The target is the cell division protein ZipA from a Xanthomonadales bacterium.

Target sequence: MGYEKIVTLFIHAKDGQQFDWYMINTAAEKVGLEFGKDNIFHRYNGFGDDKQLIFLVANMLKPGVFQPDLRTTGLVFIMTLPATMPALDMWDTMFPVGERMAELLGGKLTDENHHIFSRQRIASMREEMREFDHQHHS

Starting minibinder sequence: MTERELRELLDYIEFKIELIQSLLDFVRDDGGSEEAKRIAAAAAEYYRESLARDIEEARRALEERR

Predicted starting complex, target first:
């Protein structure tokens, strides 16, 4: 594979609730995500032809994309490493966006095991990213 | 492994199957950048490998209960 590590975050709707297109798009705009022609959201660093993709935000459920009449119970944030930016910088962009978007949607931000992020877990993730960067500075 | 732990493992397996299906639907969509599709495909493969390990763990747990 052309990657060594996948880092994901999930936003889950609370029991009995769903996110509709208007809710998702409004939250995404407020946190600086761009909706692409591929019908998912993208976060870039920089502008123009030199901008670099940091992470994607897709529908956690089929069909993986977003559509105006779609409702969903979850979003997935995905970044891959190595990338053109340091891992720590990418994590420090993705995680706060995830937190803010979950707040705007009234959902929960979790890891793949459905656990919310404690302060200690956040520090651990940042250290993991820092270690990845150290190992890949040659 | 307890029965509750096995049920939780099966729930994670179901979650990963659904997530993999979503990512692959995106990859197969006609629109989008090749970079985004490569990222989604990589995530799908990561979860496929994780799923395979979970299934083996579940199989072994069931064999131990006989």
């Amino acid at each position: 594979m052309g990657y060594e590590k996948i880092v994901t975050l999930f936003i889950h709707a609370k029991d009995g609730q769903q996110f509709d297109w208007y809710m998702i798009n409004t939250a995404a705009e407020k946190v600086g995500l761009e909706f692409g022609k591929d019908n998912i959201f993208h976060r870039y660093n920089g502008f123009g032809d030199d901008k670099q993709l940091i992470f994607l935000v897709a529908n956690m459920l089929k069909p993986g994309v977003f559509q105006p009449d779609l409702r969903t119970t979850g979003l997935v944030f995905i970044m891959t490493l190595p990338a053109t930016m340091p891992a720590l910088d990418m994590w420090d962009t993705m995680f706060p966006v995830g937190e803010r978007m979950a707040e705007l949607l009234g959902g929960k931000l979790t890891d793949e095991n459905h656990h919310i992020f404690s302060r200690q877990r956040i520090a651990s993730m940042r250290e993991e990213m820092r270690e990845f960067d150290h190992q890949h500075h040659s | 492994m307890t029965e509750r732990e096995l049920r939780e493992l099966l729930d994670y397996i179901e979650f990963k199957i659904e997530l993999i299906q979503s990512l692959l639907d995106f990859v197969r969509d006609d629109g989008g950048s090749e970079e985004a599709k490569r990222i989604a495909a990589a995530a799908a493969e990561y979860y496929r490998e994780s799923l395979a390990r979970d299934i083996e763990e579940a199989r072994r747990a069931l064999e131990e209960r006989r």

Every structure and binding outcome here comes from computation rather than experiment.

## Trial 1

Would E35F/A36D be a gain or a loss for binding? A large predicted loss. In the starting binder's second helix, Glu35 and Ala36 rest against target Leu53 and Leu56, respectively, while the mutant cannot be placed reliably. A charged aspartate beside leucine may be costly, though neither mutation is tested alone. The starting design remains the current lead.

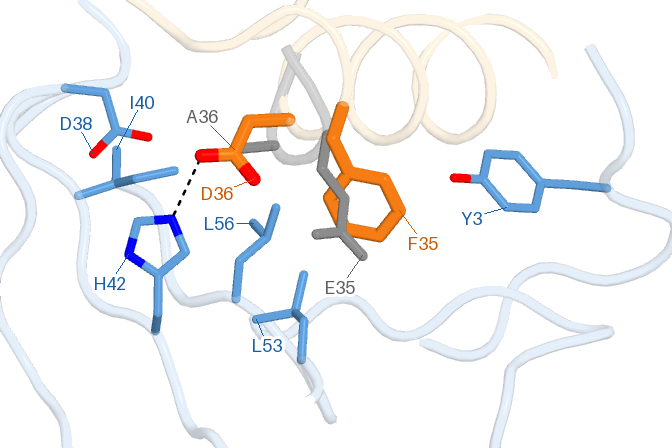
E35F/A36D near target Leu53 and Leu56, with old side chains gray, new ones orange and target residues blue. Dashes in these pictures mark polar contacts in a single prediction; the text follows the consensus of the predictions, so the two can differ.

## Trial 2

Could Y47L cost the binder some of its grip? Yes, the modelled grip loosens sharply. Binder Tyr47, in the second helix, touches and hydrogen-bonds to target Thr8 and Glu112. With leucine, no convincing complex forms, suggesting that the ring, its hydroxyl or both matter.

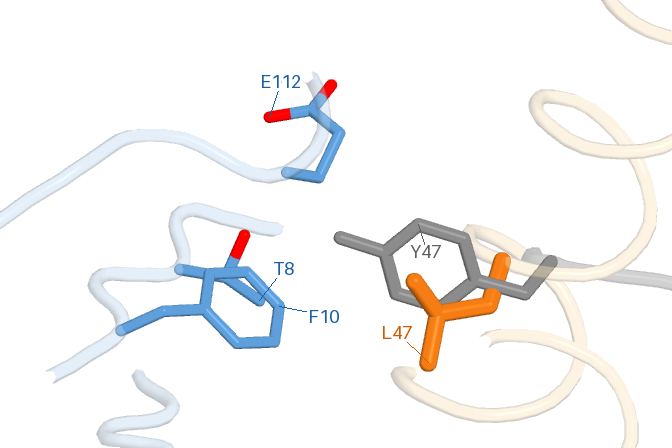
Y47L beside target Thr8, Phe10 and Glu112.

## Trial 3

Would E18A/F26R/A36G bind any differently from the current lead? Yes, it is predicted to bind far more weakly. In the binder's first helix, Arg26 hydrogen-bonds to the backbone of target Pro63 and Gly64 but gives up phenylalanine's contacts with target Asp38 and Ile40. Shrinking binder residues 18 and 36 removes packing against target Leu61 and Leu56. The new bonds apparently cannot repay these losses.

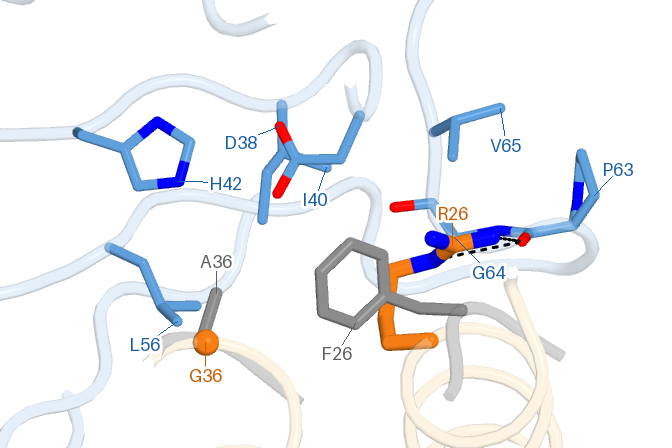
F26R and A36G with target Ile40, Leu56, Pro63 and Gly64.

## Trial 4

Is A42G/E45K bad news for binding? Yes, the prediction is much worse. Binder Ala42 meets target Tyr3 through packing and a backbone hydrogen bond, and binder Glu45 touches target Met1. The mutant has no dependable placement. Glycine may loosen the second helix, but the charge reversal could also contribute.

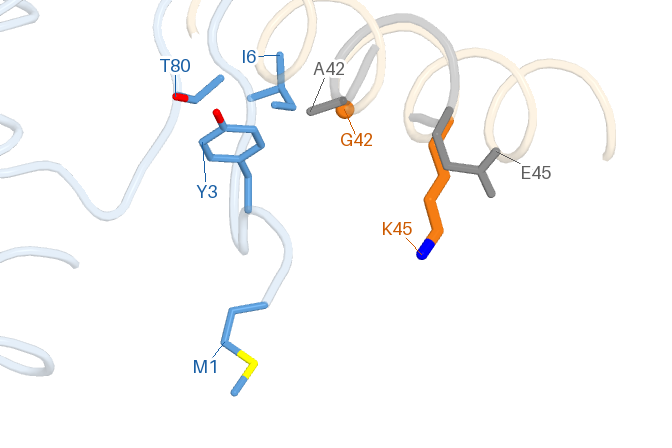
A42G/E45K near target Met1 and Tyr3.

## Trial 5

Is it true that E45Q/Y46R would impair recognition of the target? True, computed recognition suffers greatly. Binder Arg46 keeps tyrosine's contact with target Ile6 and adds a hydrogen bond to its backbone. However, binder residue 45 lets go of target Met1, and binder Ala42 loses its bond to target Tyr3, which may outweigh the additions.

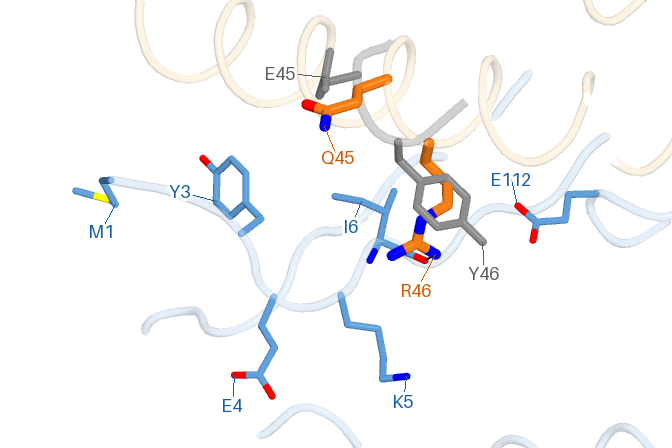
E45Q/Y46R with target Met1, Tyr3 and Ile6.

## Trial 6

Is R38K a gain or a loss for binding? Neither, by prediction. Arg38, in the binder's second helix, makes no lasting contact, and lysine only grazes target Tyr3. Keeping the charge at a peripheral site plausibly changes little, and the mutation is not kept.

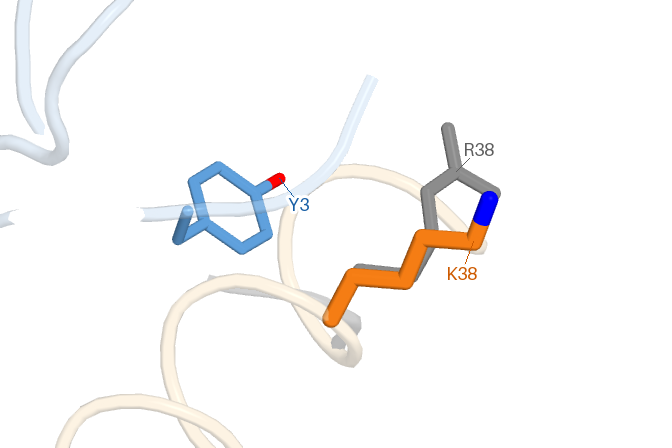
R38K near target Tyr3.

## Trial 7

Could E18Y/Y47R loosen the binder's hold? Yes, the predicted hold is far weaker. Binder Glu18 lies against target Leu61, and binder Tyr47 against target Thr8 and Glu112, but the mutant finds no clear binding position. Although arginine could in principle pair with that target glutamate, no benefit shows in this combination.

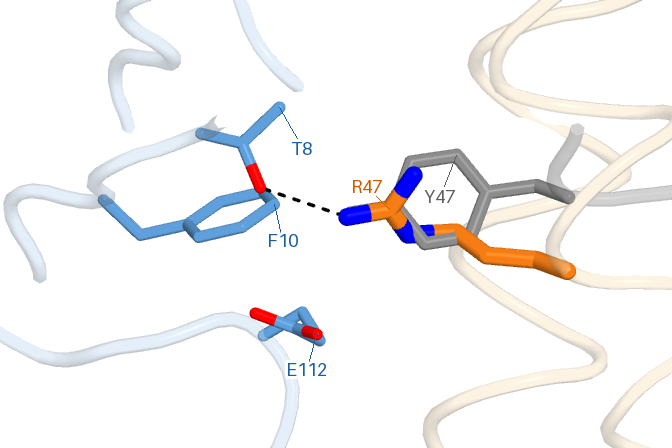
Y47R beside target Thr8, Phe10 and Glu112.

## Trial 8

Would E45R/Y47I change how well the binder binds? Yes, binding is expected to be much weaker. The mutations replace the binder's partners for target Met1, Thr8 and Glu112, and the resulting complex is too uncertain to read. Isoleucine, like leucine, may be a poor substitute for a flat ring.

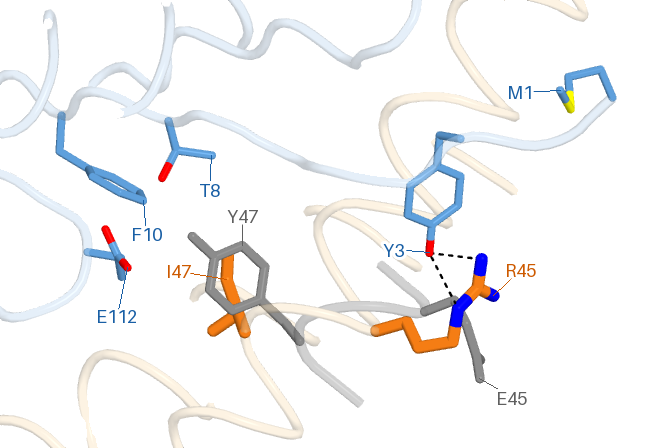
E45R/Y47I with target Met1, Thr8 and Glu112.

## Trial 9

Does Q21R/Y47Q spell trouble for binding? Yes, serious trouble is predicted. Gln21, in the binder's first helix, leans on target Lys62, while the mutant yields no trustworthy contacts. Losing the binder's ring at 47 is again a plausible cause, so this trial says little about position 21.

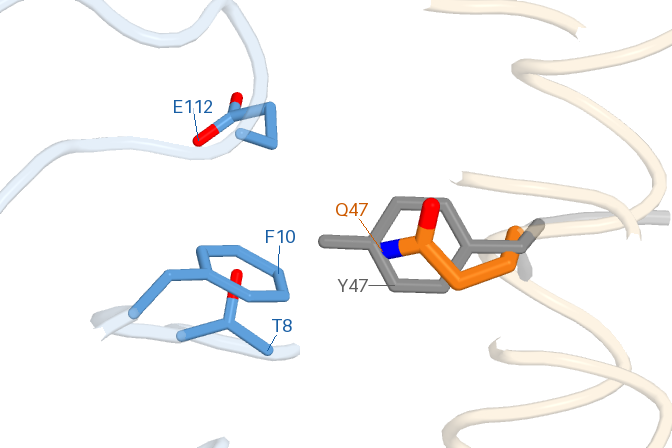
Y47Q beside target Thr8, Phe10 and Glu112.

## Trial 10

Is it true that D25R would impair recognition? True, modelled recognition declines. Asp25, in the binder's first helix, touches target Lys62 and Pro63, whereas arginine retains only the proline contact. A negative charge probably suits the neighboring lysine better. The starting design is still the current lead.

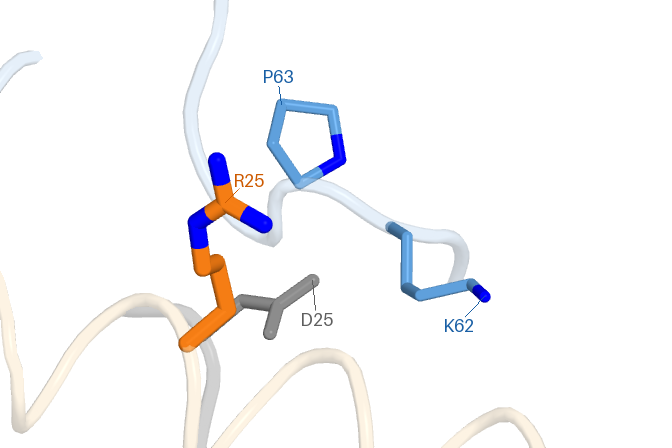
D25R next to target Lys62 and Pro63.

## Trial 11

Would Y12W/E35Q/A36L bring a gain or a loss? A heavy loss in computed binding. Tyr12, in the binder's first helix, hydrogen-bonds to the backbone of target Asn113, and binder residues 35 and 36 face target Leu53 and Leu56. The larger side chains may crowd these sites, but without a reliable mutant complex the cause stays open.

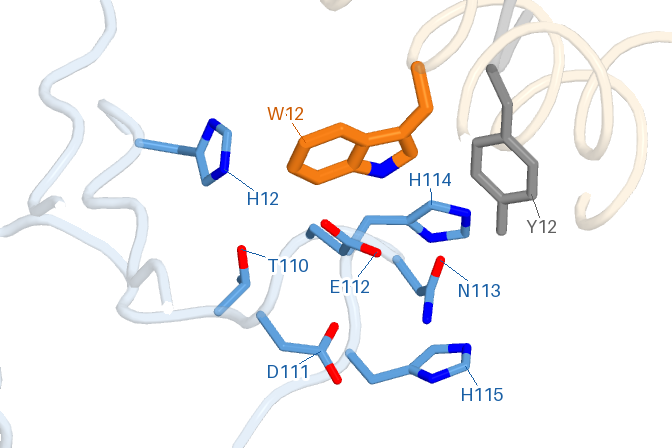
Y12W near target Asn113 and His114.

## Trial 12

Could Y12L/Y47F cost the binder some grip? No, the predicted grip tightens. Binder Phe47 gives up tyrosine's hydrogen bonds but still touches target Thr8 and Glu112, and adds target Phe10. Binder Tyr46 now hydrogen-bonds to that glutamate. Binder Leu12 lacks the old backbone bond but nestles against target Asn113 and His114.

Set beside Y47L, this suggests that the ring matters more than the hydroxyl, although the gain cannot be assigned to either mutation. Both pass into the current lead.

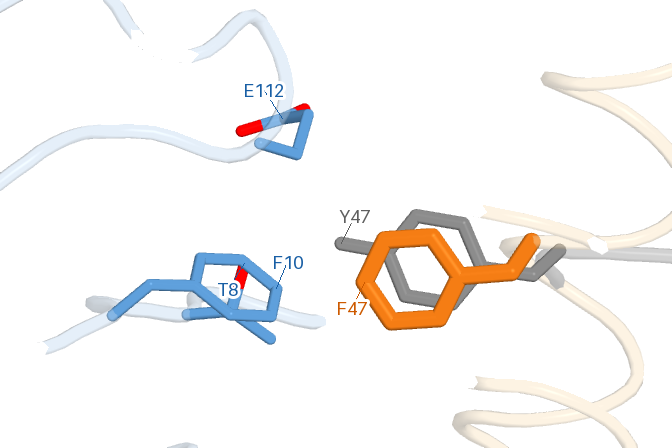
Y47F beside target Thr8, Phe10 and Glu112.

## Trial 13

Would F15M/E18M/F26M bind any differently from the current lead? Yes, more weakly in the prediction. Phe15, in the binder's first helix, spans target Phe10, His12, Met60 and His114, of which methionine keeps only Met60. Binder Met18 settles against target Leu61, while binder Met26 trades target Asp38 and Val65 for Ala58. Flexible chains may cover this surface less well than rings.

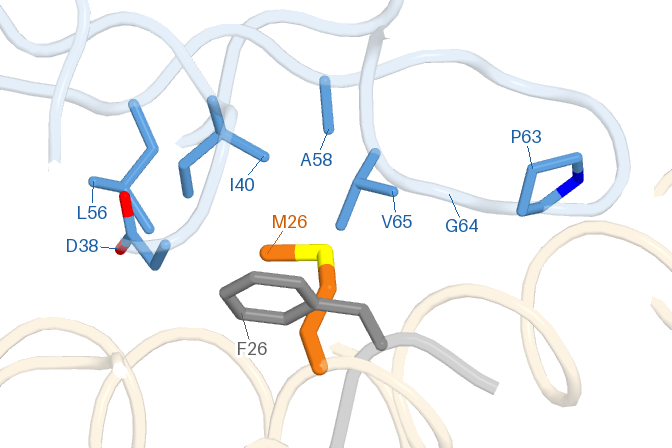
F26M with target Asp38, Ile40, Ala58 and Val65.

## Trial 14

Is S22A bad news for binding? No, predicted binding improves. Ser22, in the binder's first helix, hydrogen-bonds to the backbone of target Asn59, Leu61 and Gly64. Alanine forfeits these bonds yet stays against target Leu61. The contacts alone do not explain the gain, but alanine favors helices and may be cheaper to bury than a hydroxyl. S22A joins the current lead.

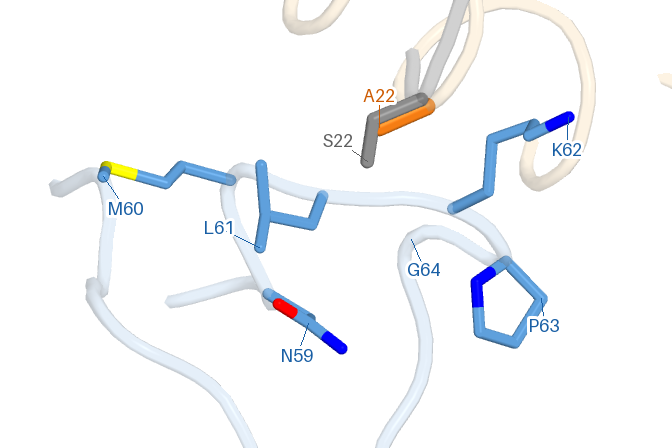
S22A beside target Asn59, Leu61 and Gly64.

## Trial 15

Is it true that A22E/A42L would harm recognition? True, the expected harm is large. Binder Glu22 hydrogen-bonds to the backbone of target Lys62 and Gly64, and binder Leu42 keeps alanine's contact with target Tyr3. Meanwhile, binder Leu19 loses target Met60 and Val76, suggesting that the longer glutamate displaces the first helix.

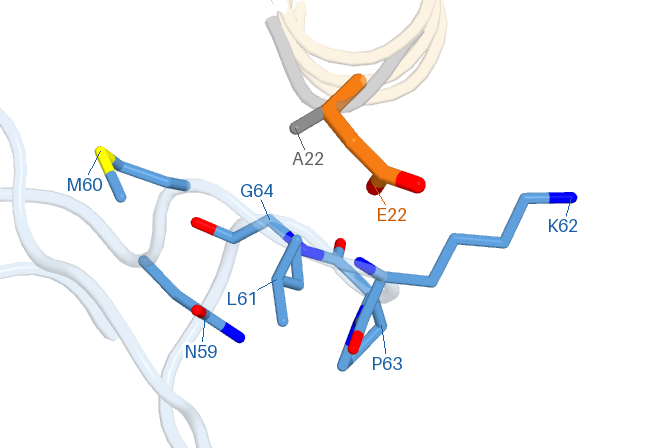
A22E with target Leu61, Lys62 and Gly64.

## Trial 16

Would L19F/F26I/G32S be a gain or a loss? A gain in modelled binding. Binder Phe19 meets the same target residues as leucine, Phe10, Met60 and Val76, perhaps filling this hydrophobic patch more fully. Binder Ile26 keeps target Ile40 and exchanges Asp38 and Val65 for Gly64. In the binder's loop, Ser32 only brushes target Asp38, as glycine does, but neighboring Ser33 gains a hydrogen bond to it. The mutations enter the current lead together, their separate effects unknown.

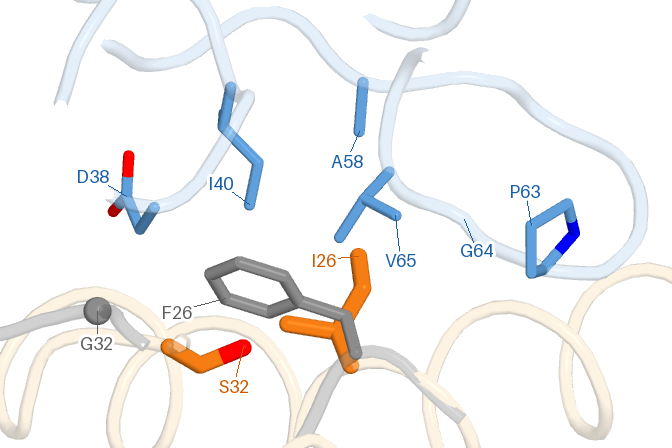
F26I and G32S near target Asp38, Ile40 and Gly64.

## Trial 17

Could L12K/F19H/A22Q weaken the binder's grip? Yes, the computed grip slackens greatly. Polar side chains replace the binder's nonpolar contacts with target residues including His114, Phe10 and Leu61, and no credible complex emerges. Burying polar groups or crowding binder position 22 could be responsible.

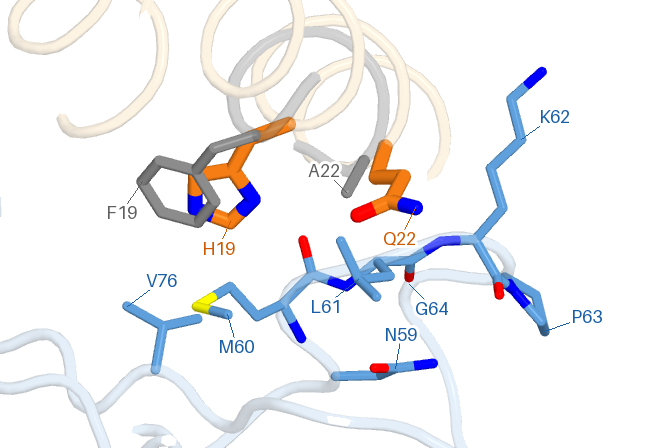
F19H and A22Q with target Met60, Leu61 and Val76.

## Trial 18

Would I26H/I39L make any difference to binding? Yes, it is predicted to be far weaker. Binder Ile26 covers target Ile40 and Gly64, while Ile39, in the binder's second helix, sits on target strand residues Leu56, Ile78 and Thr80. The mutant's placement is unresolved, so histidine's polarity and leucine's different branching both remain suspects.

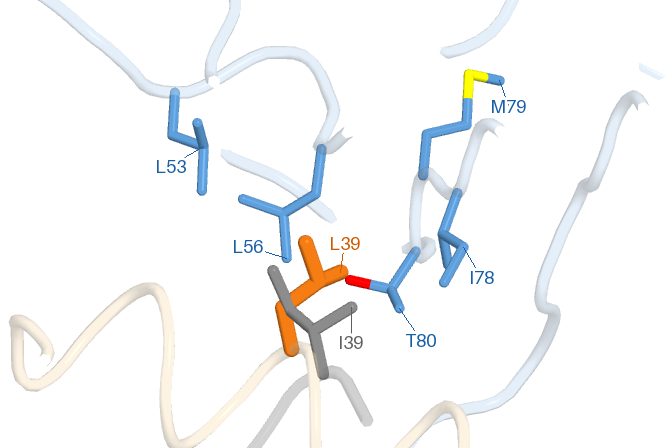
I39L with target Leu56, Ile78 and Thr80.

## Trial 19

Is I26R bad news for binding? Yes, predicted binding falls steeply. Binder Arg26 still reaches target Ile40 but loses Gly64. Binder Ala22, Asp25 and Ser33 also lose their respective contacts with target Leu61, Pro63 and Asp38. A long, charged side chain seems to unsettle the whole neighborhood, and the current lead stands.

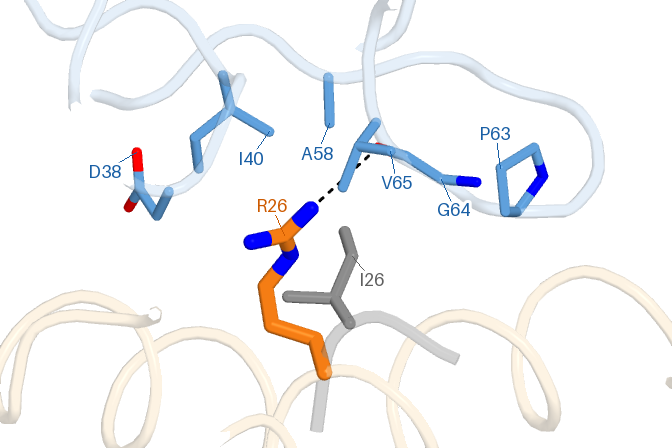
I26R near target Asp38, Ile40, Pro63 and Gly64.

## What this target wants

The best design comes from trial 16 and carries Y12L/L19F/S22A/F26I/G32S/Y47F. It is predicted to bind far better than the start, with a confidently modelled interface.

Final sequence: MTERELRELLDLIEFKIEFIQALLDIVRDDGSSEEAKRIAAAAAEYFRESLARDIEEARRALEERR

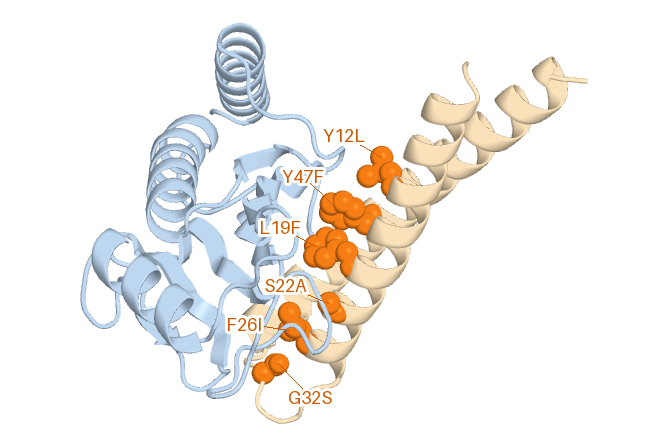
The final complex, with the target pale blue, the binder pale orange and side chains that differ from the start as orange spheres.

On the binder's first helix, the predictions favor phenylalanines at 15 and 19 against target Phe10 and Met60, leucine at 12 beside target Asn113 and His114, and isoleucine at 26 against target Ile40, though these choices rest on combined mutations. Single mutations support a small alanine at 22, and aspartate over arginine at 25.

On the binder's second helix, they favor an aromatic ring at 47, beside target Thr8, Phe10 and Glu112. Binder Ile39 and Ala43 supply nonpolar packing around target Ile78, while binder Ala42, Tyr46 and loop residue Ser33 hydrogen-bond to target Tyr3, Glu112 and Asp38, respectively.

The predictions argue against a binder with a nonaromatic residue at 47, arginine at 25 or 26 or, less certainly, a long polar side chain at 22. Across these trials, they generally favor preserving close packing over adding hydrogen bonds at its expense.